The target is the S-adenosylmethionine decarboxylase proenzyme from a Bdellovibrionales bacterium, possibly just one domain of it.

Target sequence: MNLDPDMSPESEEFEHLLGLHTIVEYIGAEREVIAHASALEPILLEAVRVCGATYIDHRVNQFVPYGASGVVLIAESHISFHSWPEHCYMAMDLFTCNLSMDASGAVQYVADRIGAERFESRVLKRGF

The binder is a 112-residue nanobody, numbered sequentially rather than by an antibody scheme.

Starting sequence: EVQLVESGGGLVQAGGSLRLSCVASGITISGRVMAWYRQPPGNERDWVATITKKGTLYADSVKGRFTVSRDNAKNTLYLQMNSLEPEDTATYYCWDLNAQIWGQGTLVTVSS

The two are predicted to dock like this:
Amino acid sequence: MNLDPDMSPESEEFEHLLGLHTIVEYIGAEREVIAHASALEPILLEAVRVCGATYIDHRVNQFVPYGASGVVLIAESHISFHSWPEHCYMAMDLFTCNLSMDASGAVQYVADRIGAERFESRVLKRGF
Amino acid sequence: EVQLVESGGGLVQAGGSLRLSCVASGITISGRVMAWYRQPPGNERDWVATITKKGTLYADSVKGRFTVSRDNAKNTLYLQMNSLEPEDTATYYCWDLNAQIWGQGTLVTVSS
């Protein structure tokens, strides 16, 4: 067995690497923007544009008194979100079976549009 | 080749109206996610309105004054702009989400 020095203990080896799942915490977002599904819906559709994904459909839900969740179905899998305006916080995830897709531009674009002070993200490898 | 061609821009006085058209070729626009953006002089391109299969969405600054619609028979997207303000002065662009293309733009100038 040959141990490649670039293989780290945290590196996951998959017989079938099938997807990349980007998980994002948006912190310090503008409350008025993330409170309303009508404001978030176009932002998430624009995220599809920015990452170059192929749109299929979407559904968003407005919470009472404010806050929203939703999903955009793309040919490569999905983008989903859930906002907590009371905490100026939004969770987002982008799952893609296109291993060449770069989600980082879309993640940054959403941060800019919701006025997030910062975001934290990580990419999970999916497969078996 | 997919193309989007905007037209209908021009000079209009504040309080006036204009209708912009975006004629598509190379795609059938029915049911597609399409949008209008605008670029004020010296500024970045801002989102204005989106039409989807399920409805329409508007930026707060234009809500109640602008209406996006489409005529599938003419393969044309429209932006009806009413109660125009000088702040609406911009080059207006049509965009299709899945073709990921822009038109060339049409200039709207609103004078006070």
């Amino acid at each position: 067995m040959n141990l490649d020095p670039d293989m780290s203990p945290e590196s996951e080896e998959f017989e079938h690497l099938l997807g990349l799942h980007t998980i994002v915490e948006y912190i310090g977002a503008e409350r008025e923007v993330i409170a309303h599904a009508s404001a978030l819906e176009p932002i998430l559709l624009e995220a599809v544009r920015v990452c170059g994904a192929t749109y299929i459909d979407h559904r968003v839900n407005q919470f009472v008194p404010y806050g929203a969740s939703g999903v955009v179905l793309i040919a490569e899998s999905h983008i989903s979100f859930h906002s907590w305006p009371e905490h100026c916080y939004m969770a987002m995830d982008l799952f893609t079976c296109n291993l060449s897709m770069d989600a980082s531009g879309a993640v940054q674009y959403v941060a800019d549009r919701i006025g997030a002070e910062r975001f934290e993200s990580r990419v999970l490898k999916r497969g078996f | 080749e997919v193309q989007l061609v905007e037209s209908g821009g021009g000079l209009v006085q504040a309080g006036g109206s204009l209708r912009l058209s975006c004629v598509a070729s190379g795609i059938t626009i029915s049911g597609r996610v399409m949008a209008w953006y605008r670029q004020p002089p010296g500024n970045e391109r801002d989102w204005v309105a989106t039409i989807t299969k399920k409805g329409t969405l508007y930026a707060d600054s234009v809500k109640g004054r602008f209406t996006v619609s489409r005529d599938n028979a003419k393969n044309t997207l429209y932006l009806q702009m009413n109660s125009l303000e000088p702040e609406d002065t911009a080059t207006y662009y049509c965009w299709d989400l899945n073709a990921q293309i822009w038109g060339q733009g049409t200039l709207v100038t609103v004078s006070s």

The target's site spans a helix (E41, P42, L45, E46, V48, R49), a loop (G52 to Y55) and a strand (D57 to R59). All structures and binding effects here are computed, not measured. Each design makes one change to the running best and is compared with it.

## Design 1: L57K

Q: The binder's L57, in CDR2, rests on target E41 and P42. Does L57K leave affinity intact?

A: No, predicted affinity drops sharply, and no reliable pose emerges. Despite the acidic E41 nearby, this spot probably suits a nonpolar side chain more than a charge.

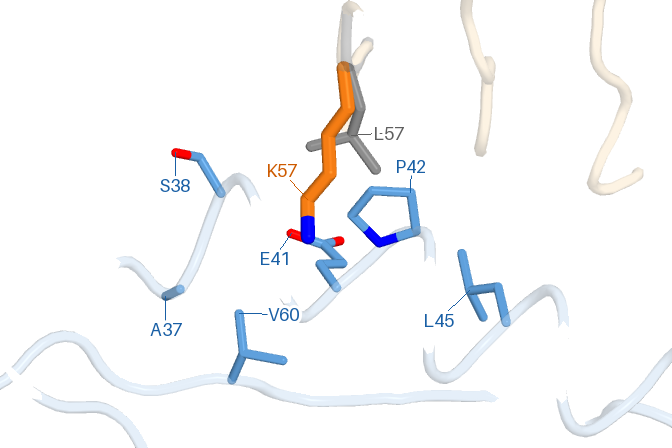
L57K laid onto the earlier pose near target E41, P42 and L45, with the old side chain gray, the new one orange and target residues blue. Each close-up shows one of several predicted models, with close polar atoms joined by dashes; only those that persist from model to model count as bonds in the text.

## Design 2: L57F

Q: Is L57F, replacing that same leucine against target E41 and P42, beneficial, detrimental or neutral?

A: Beneficial, by prediction, and it becomes the running best. Phenylalanine keeps both contacts and adds target S38, while binder Q100 gains a hydrogen bond to target T54. The ring may cover the helix better.

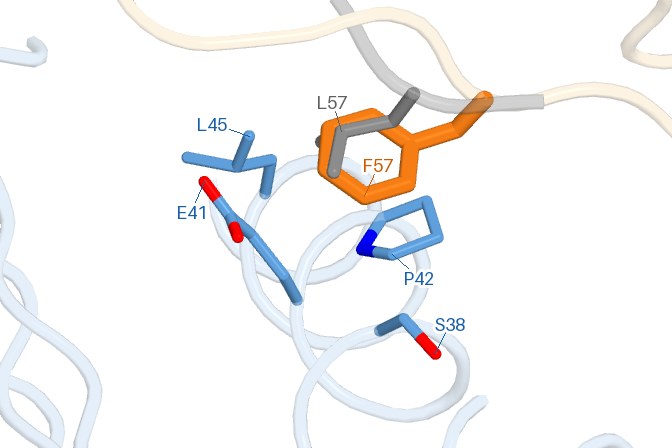
L57F beside target S38, E41, P42 and L45.

## Design 3: V33I

Q: Binder V33, in CDR1, leans on target Y55. Would you expect V33I to loosen the hold?

A: Yes, the modelled hold loosens greatly. Isoleucine also reaches target L45, but binder L97 loses L45 and binder N98 stops packing against Y55. The extra carbon may crowd its neighbors.

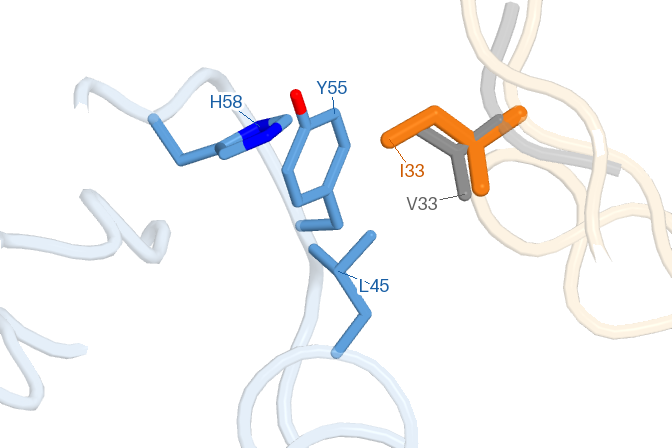
V33I with target L45, Y55 and H58.

## Design 4: T50F

Q: Binder T50, in CDR2, only grazes target L45. Does T50F weaken binding?

A: No, it strengthens predicted binding and is carried forward. The ring lies across target P42, L45 and E46, plausibly burying nonpolar surface, although binder L97 loses target V48 and R49.

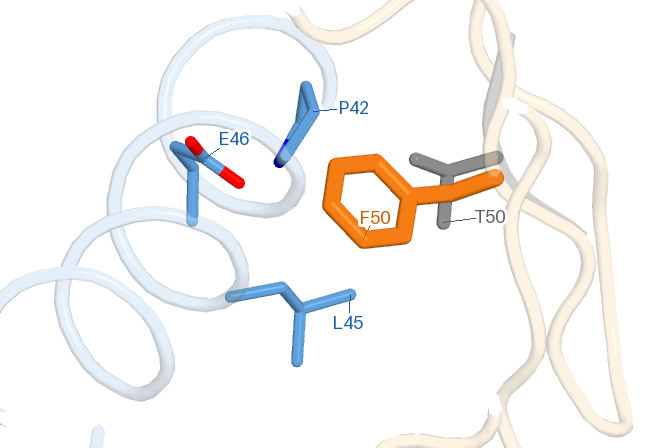
T50F with target P42, L45 and E46.

## Design 5: L97I

Q: Binder L97, in CDR3, now touches target L45 and Y55. Is L97I worth making?

A: Probably not; binding is predicted to fall. Isoleucine keeps both contacts and adds target V48, but binder Q100 trades its hydrogen bond with target T54 for one with the A53 backbone. Branching next to the main chain may fit poorly here.

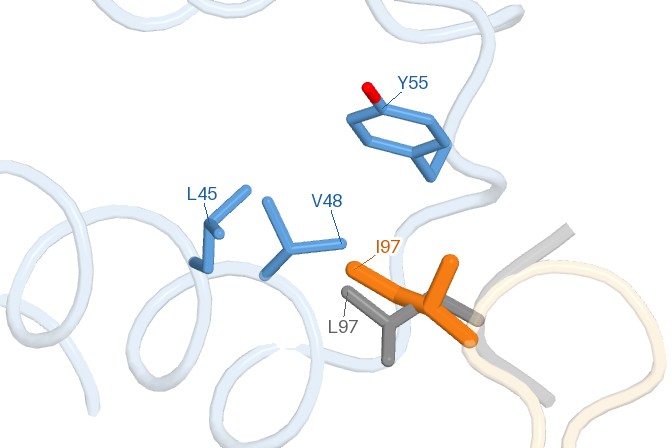
L97I among target L45, V48 and Y55.

## Design 6: F50V

Q: Binder F50 covers target P42, L45 and E46. Is binding diminished in the F50V variant?

A: No, predicted binding is about the same, and the running best keeps F50. Valine merely brushes L45, and binder D46 sits near the like-charged target E46. Binder W47 gains contact with E46 and a hydrogen bond to target Y109, which may compensate.

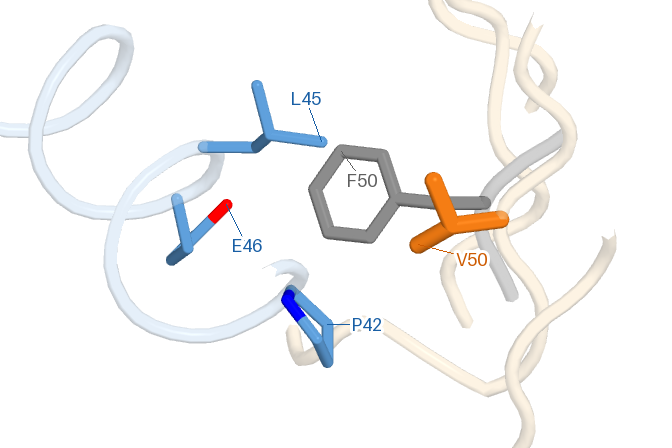
F50V facing target P42, L45 and E46.

## Design 7: L97M

Q: Does L97M, swapping the leucine against target L45 and Y55, leave affinity intact?

A: Yes, computed affinity is essentially intact, though without a gain L97 stays. Methionine touches the same two residues, probably because it is similar in size and just as able to pack on nonpolar surface.

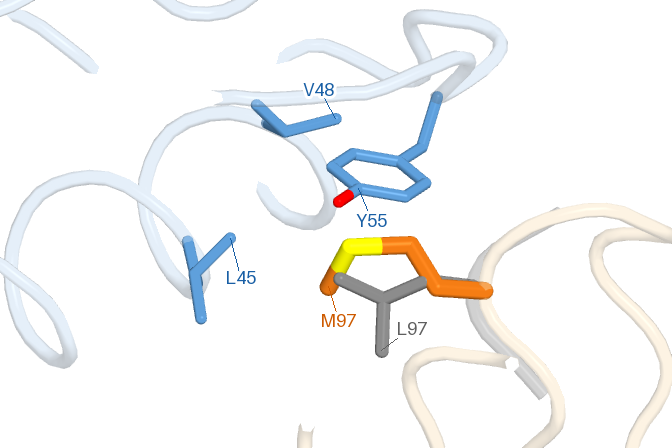
L97M near target L45, V48 and Y55.

## Design 8: L97W

Q: Which label fits L97W, at that same contact with target L45 and Y55: beneficial, detrimental or neutral?

A: Strongly detrimental, by prediction. Tryptophan keeps both contacts and adds target V48, while binder F50 loses target E46. The bulky ring may push the interface out of register.

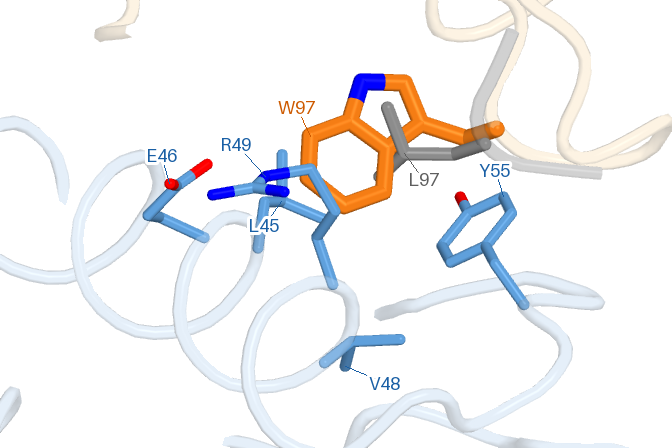
L97W with target L45, E46, V48, R49 and Y55.

## Design 9: Q100N

Q: Binder Q100, in CDR3, hydrogen-bonds to target T54. Would you expect Q100N to loosen the hold?

A: Yes, it is predicted to loosen. Asparagine makes no lasting contact with the target. It offers the same amide on a shorter arm, which probably cannot reach the loop.

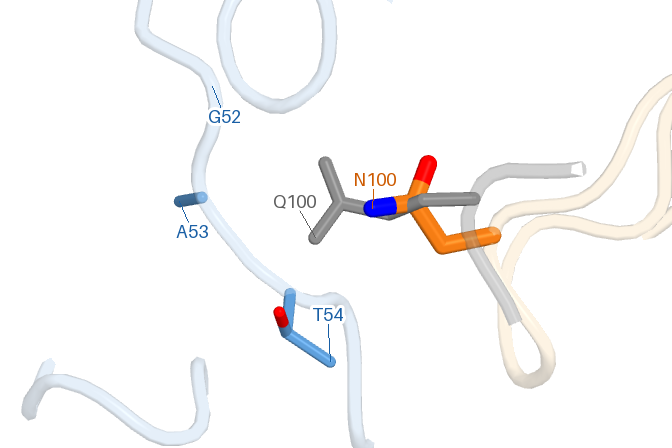
Q100N by target G52, A53 and T54.

## Design 10: F57W

Q: Binder F57 lies against target S38, E41 and P42. Does F57W weaken binding?

A: Yes, severely, according to the prediction. Tryptophan touches the same three residues. Binder K54 gains a salt bridge to target D57, while binder L97 loses target L45 and binder Q100 loses its bond to T54. The larger ring may shift the binder, but these contacts do not explain so large a fall.

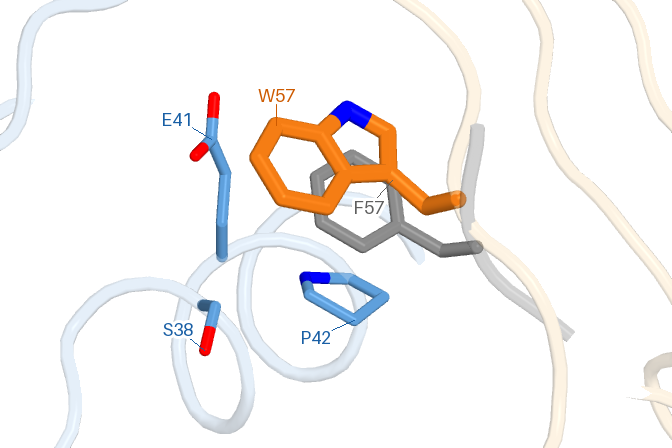
F57W against target S38, E41 and P42.

## Design 11: V33H

Q: In the running best, binder V33 meets both L45 and Y55 of the target. Is V33H worth trying?

A: Probably not; binding is predicted to fall steeply, with no dependable pose. Histidine is likely too large and polar for this nonpolar spot.

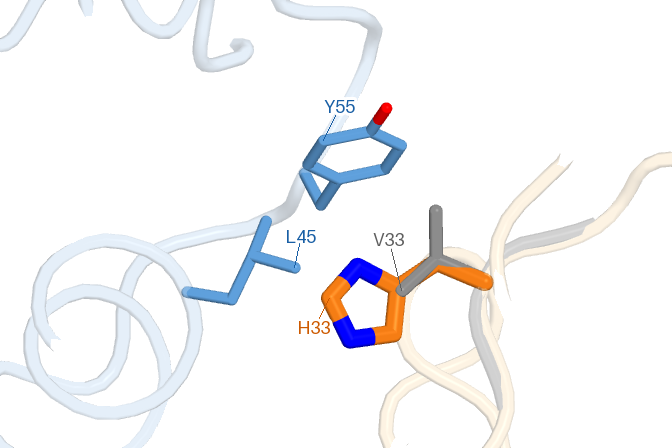
V33H laid onto the earlier pose by target L45 and Y55.

## Design 12: V33I with F50 present

Q: With F50 now in the binder and V33 against target L45 and Y55, is binding diminished in the V33I variant?

A: Yes, predicted binding is again greatly diminished. Isoleucine keeps both contacts, and binder D46 comes near the like-charged target E46. That shift also accompanies the neutral F50V, so a tight space at position 33 is the likelier cause.

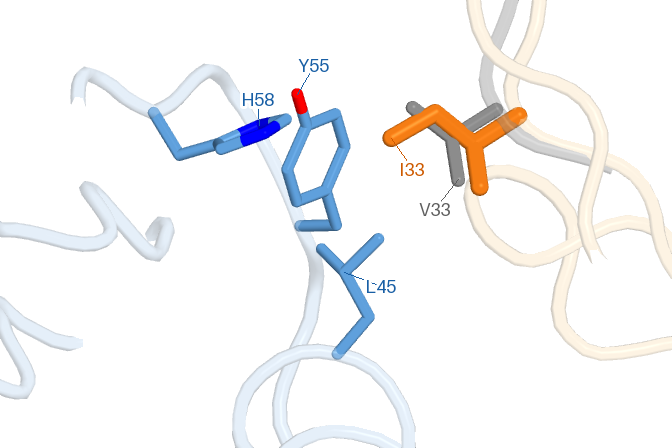
V33I near target L45, Y55 and H58.

## Design 13: L97V

Q: Binder L97 sits against target L45 and Y55. Does L97V leave affinity intact?

A: No, modelled affinity plunges, and the binder finds no convincing placement. Valine branches early, like isoleucine, and is shorter, so it may leave this patch unfilled.

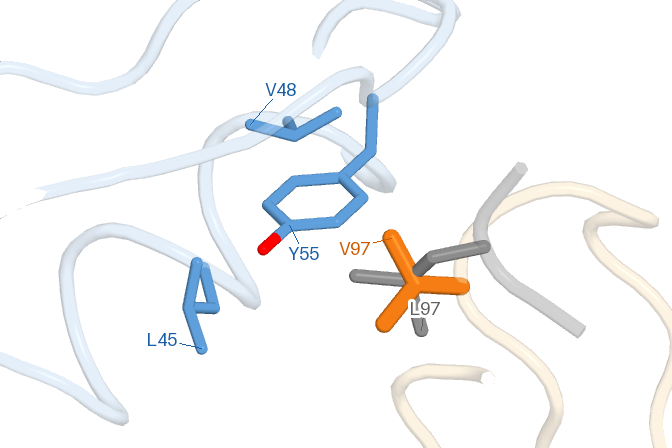
L97V with target L45, V48 and Y55.

## Design 14: T52D

Q: Binder T52, in CDR2, lightly brushes target E41, L45 and H58. Is T52D beneficial, detrimental or neutral?

A: It is predicted to be highly detrimental, and no trustworthy pose results. A negative charge near the acidic E41 and nonpolar L45 is plausibly unwelcome.

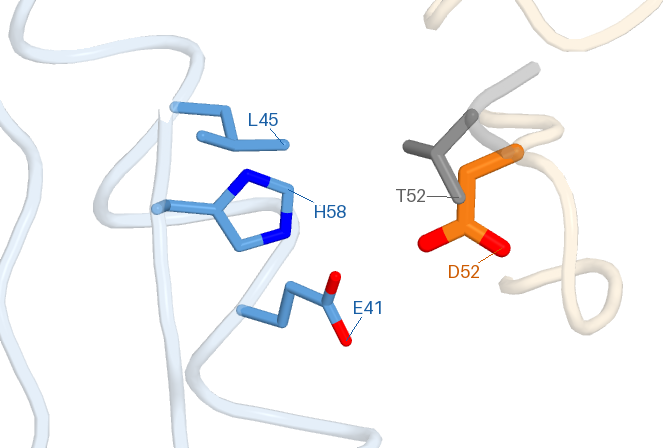
T52D near target E41, L45 and H58.

## Design 15: F50N

Q: Would you expect F50N, replacing the ring on target P42, L45 and E46, to loosen the hold?

A: Yes, the computed hold loosens drastically, leaving the pose uncertain. Since the small valine is tolerated, asparagine's polarity is a likelier problem than its size.

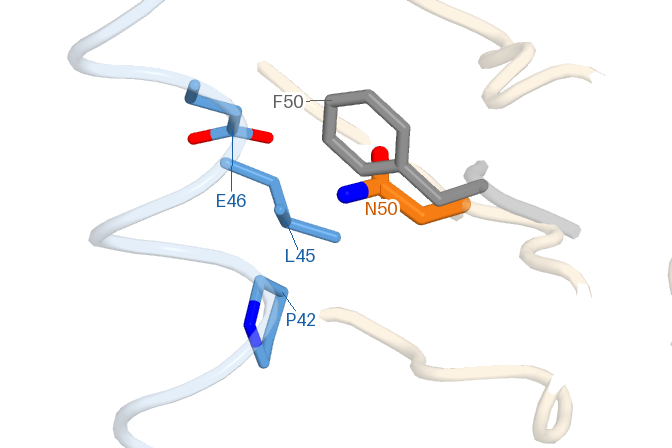
F50N with target P42, L45 and E46.

## Design 16: F50L

Q: Does F50L, at the same contact with target P42, L45 and E46, weaken binding?

A: Yes, in the prediction it does. Leucine keeps P42 and L45 but loses E46. Valine touches even less and fares better, so coverage alone does not explain this.

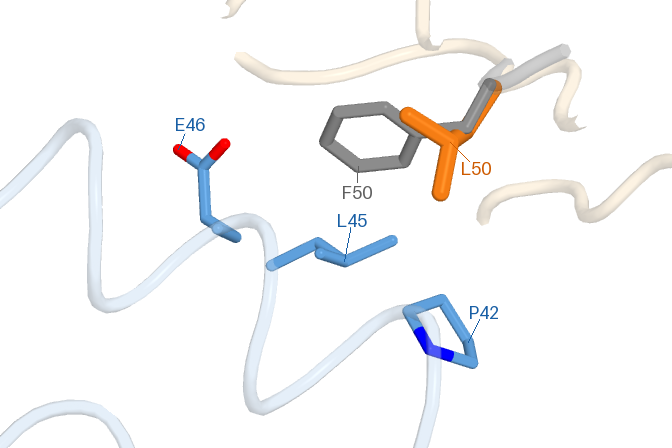
F50L beside target P42, L45 and E46.

## Design 17: F57M

Q: Binder F57 contacts target S38, E41 and P42. Is F57M worth making?

A: Probably, yes. A gain in binding is predicted, and it becomes the running best. Methionine trades S38 for target L45, perhaps because its flexible chain follows the helix more closely. Binder K54 gains a salt bridge to target D57 and a hydrogen bond to the H58 backbone, though F57W shows these alone are not enough.

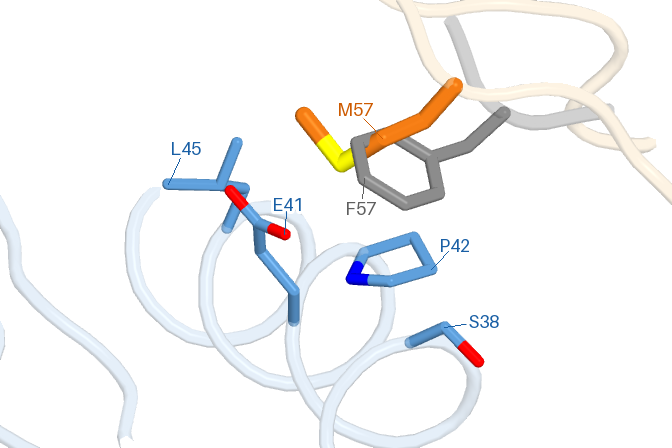
F57M with target S38, E41, P42 and L45.

## Design 18: T52I

Q: Binder T52 now just skims target L45. Is binding diminished in the T52I variant?

A: Yes, predicted binding is much diminished. Isoleucine presses on target H58, and binder K54 loses its bonds to target D57 and the H58 backbone. The added bulk may pry CDR2 off the strand.

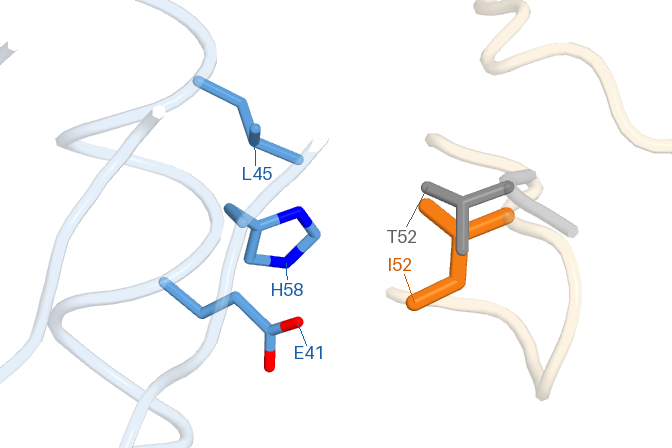
T52I by target E41, L45 and H58.

## What this target wants

The best design overall carries T50F and L57M. It has a confidently modelled interface and is predicted to bind far better than the start.

Final sequence: EVQLVESGGGLVQAGGSLRLSCVASGITISGRVMAWYRQPPGNERDWVAFITKKGTMYADSVKGRFTVSRDNAKNTLYLQMNSLEPEDTATYYCWDLNAQIWGQGTLVTVSS

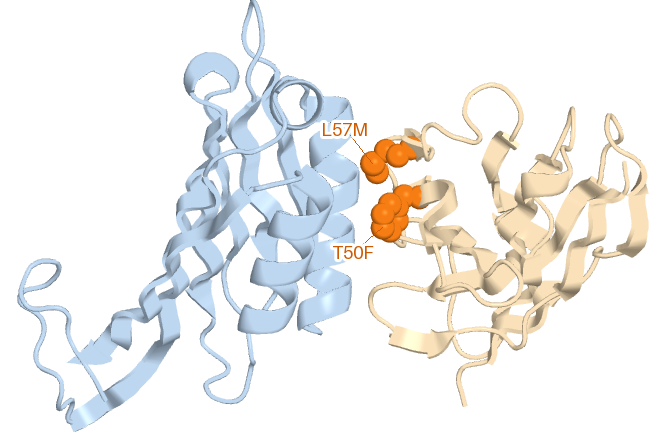
The final complex, with the target pale blue, the binder pale orange and the changed side chains as orange spheres.

The predictions favor nonpolar cover for the target helix around P42 and L45. Methionine does best at binder position 57, followed by phenylalanine. Position 50 takes phenylalanine or valine, with leucine poorer. Against target Y55, they favor valine at binder 33 and leucine or methionine at 97.

Polar contacts line the edges: binder K54 meets target D57 and the H58 backbone, binder N98 bonds to the Y55 backbone, and binder Q100 reaches the backbone of target G52. Binder Y37 and W95 meet target R49, and binder W47 lies on P42 and E46. Of these binder residues only Q100 is varied, and its length appears to matter.

In the binder, the predictions argue against lysine at 57, asparagine at 50, tryptophan at 57 or 97, early branching at 97, enlarging V33, and replacing the small, neutral T52 with a charged or bulkier residue.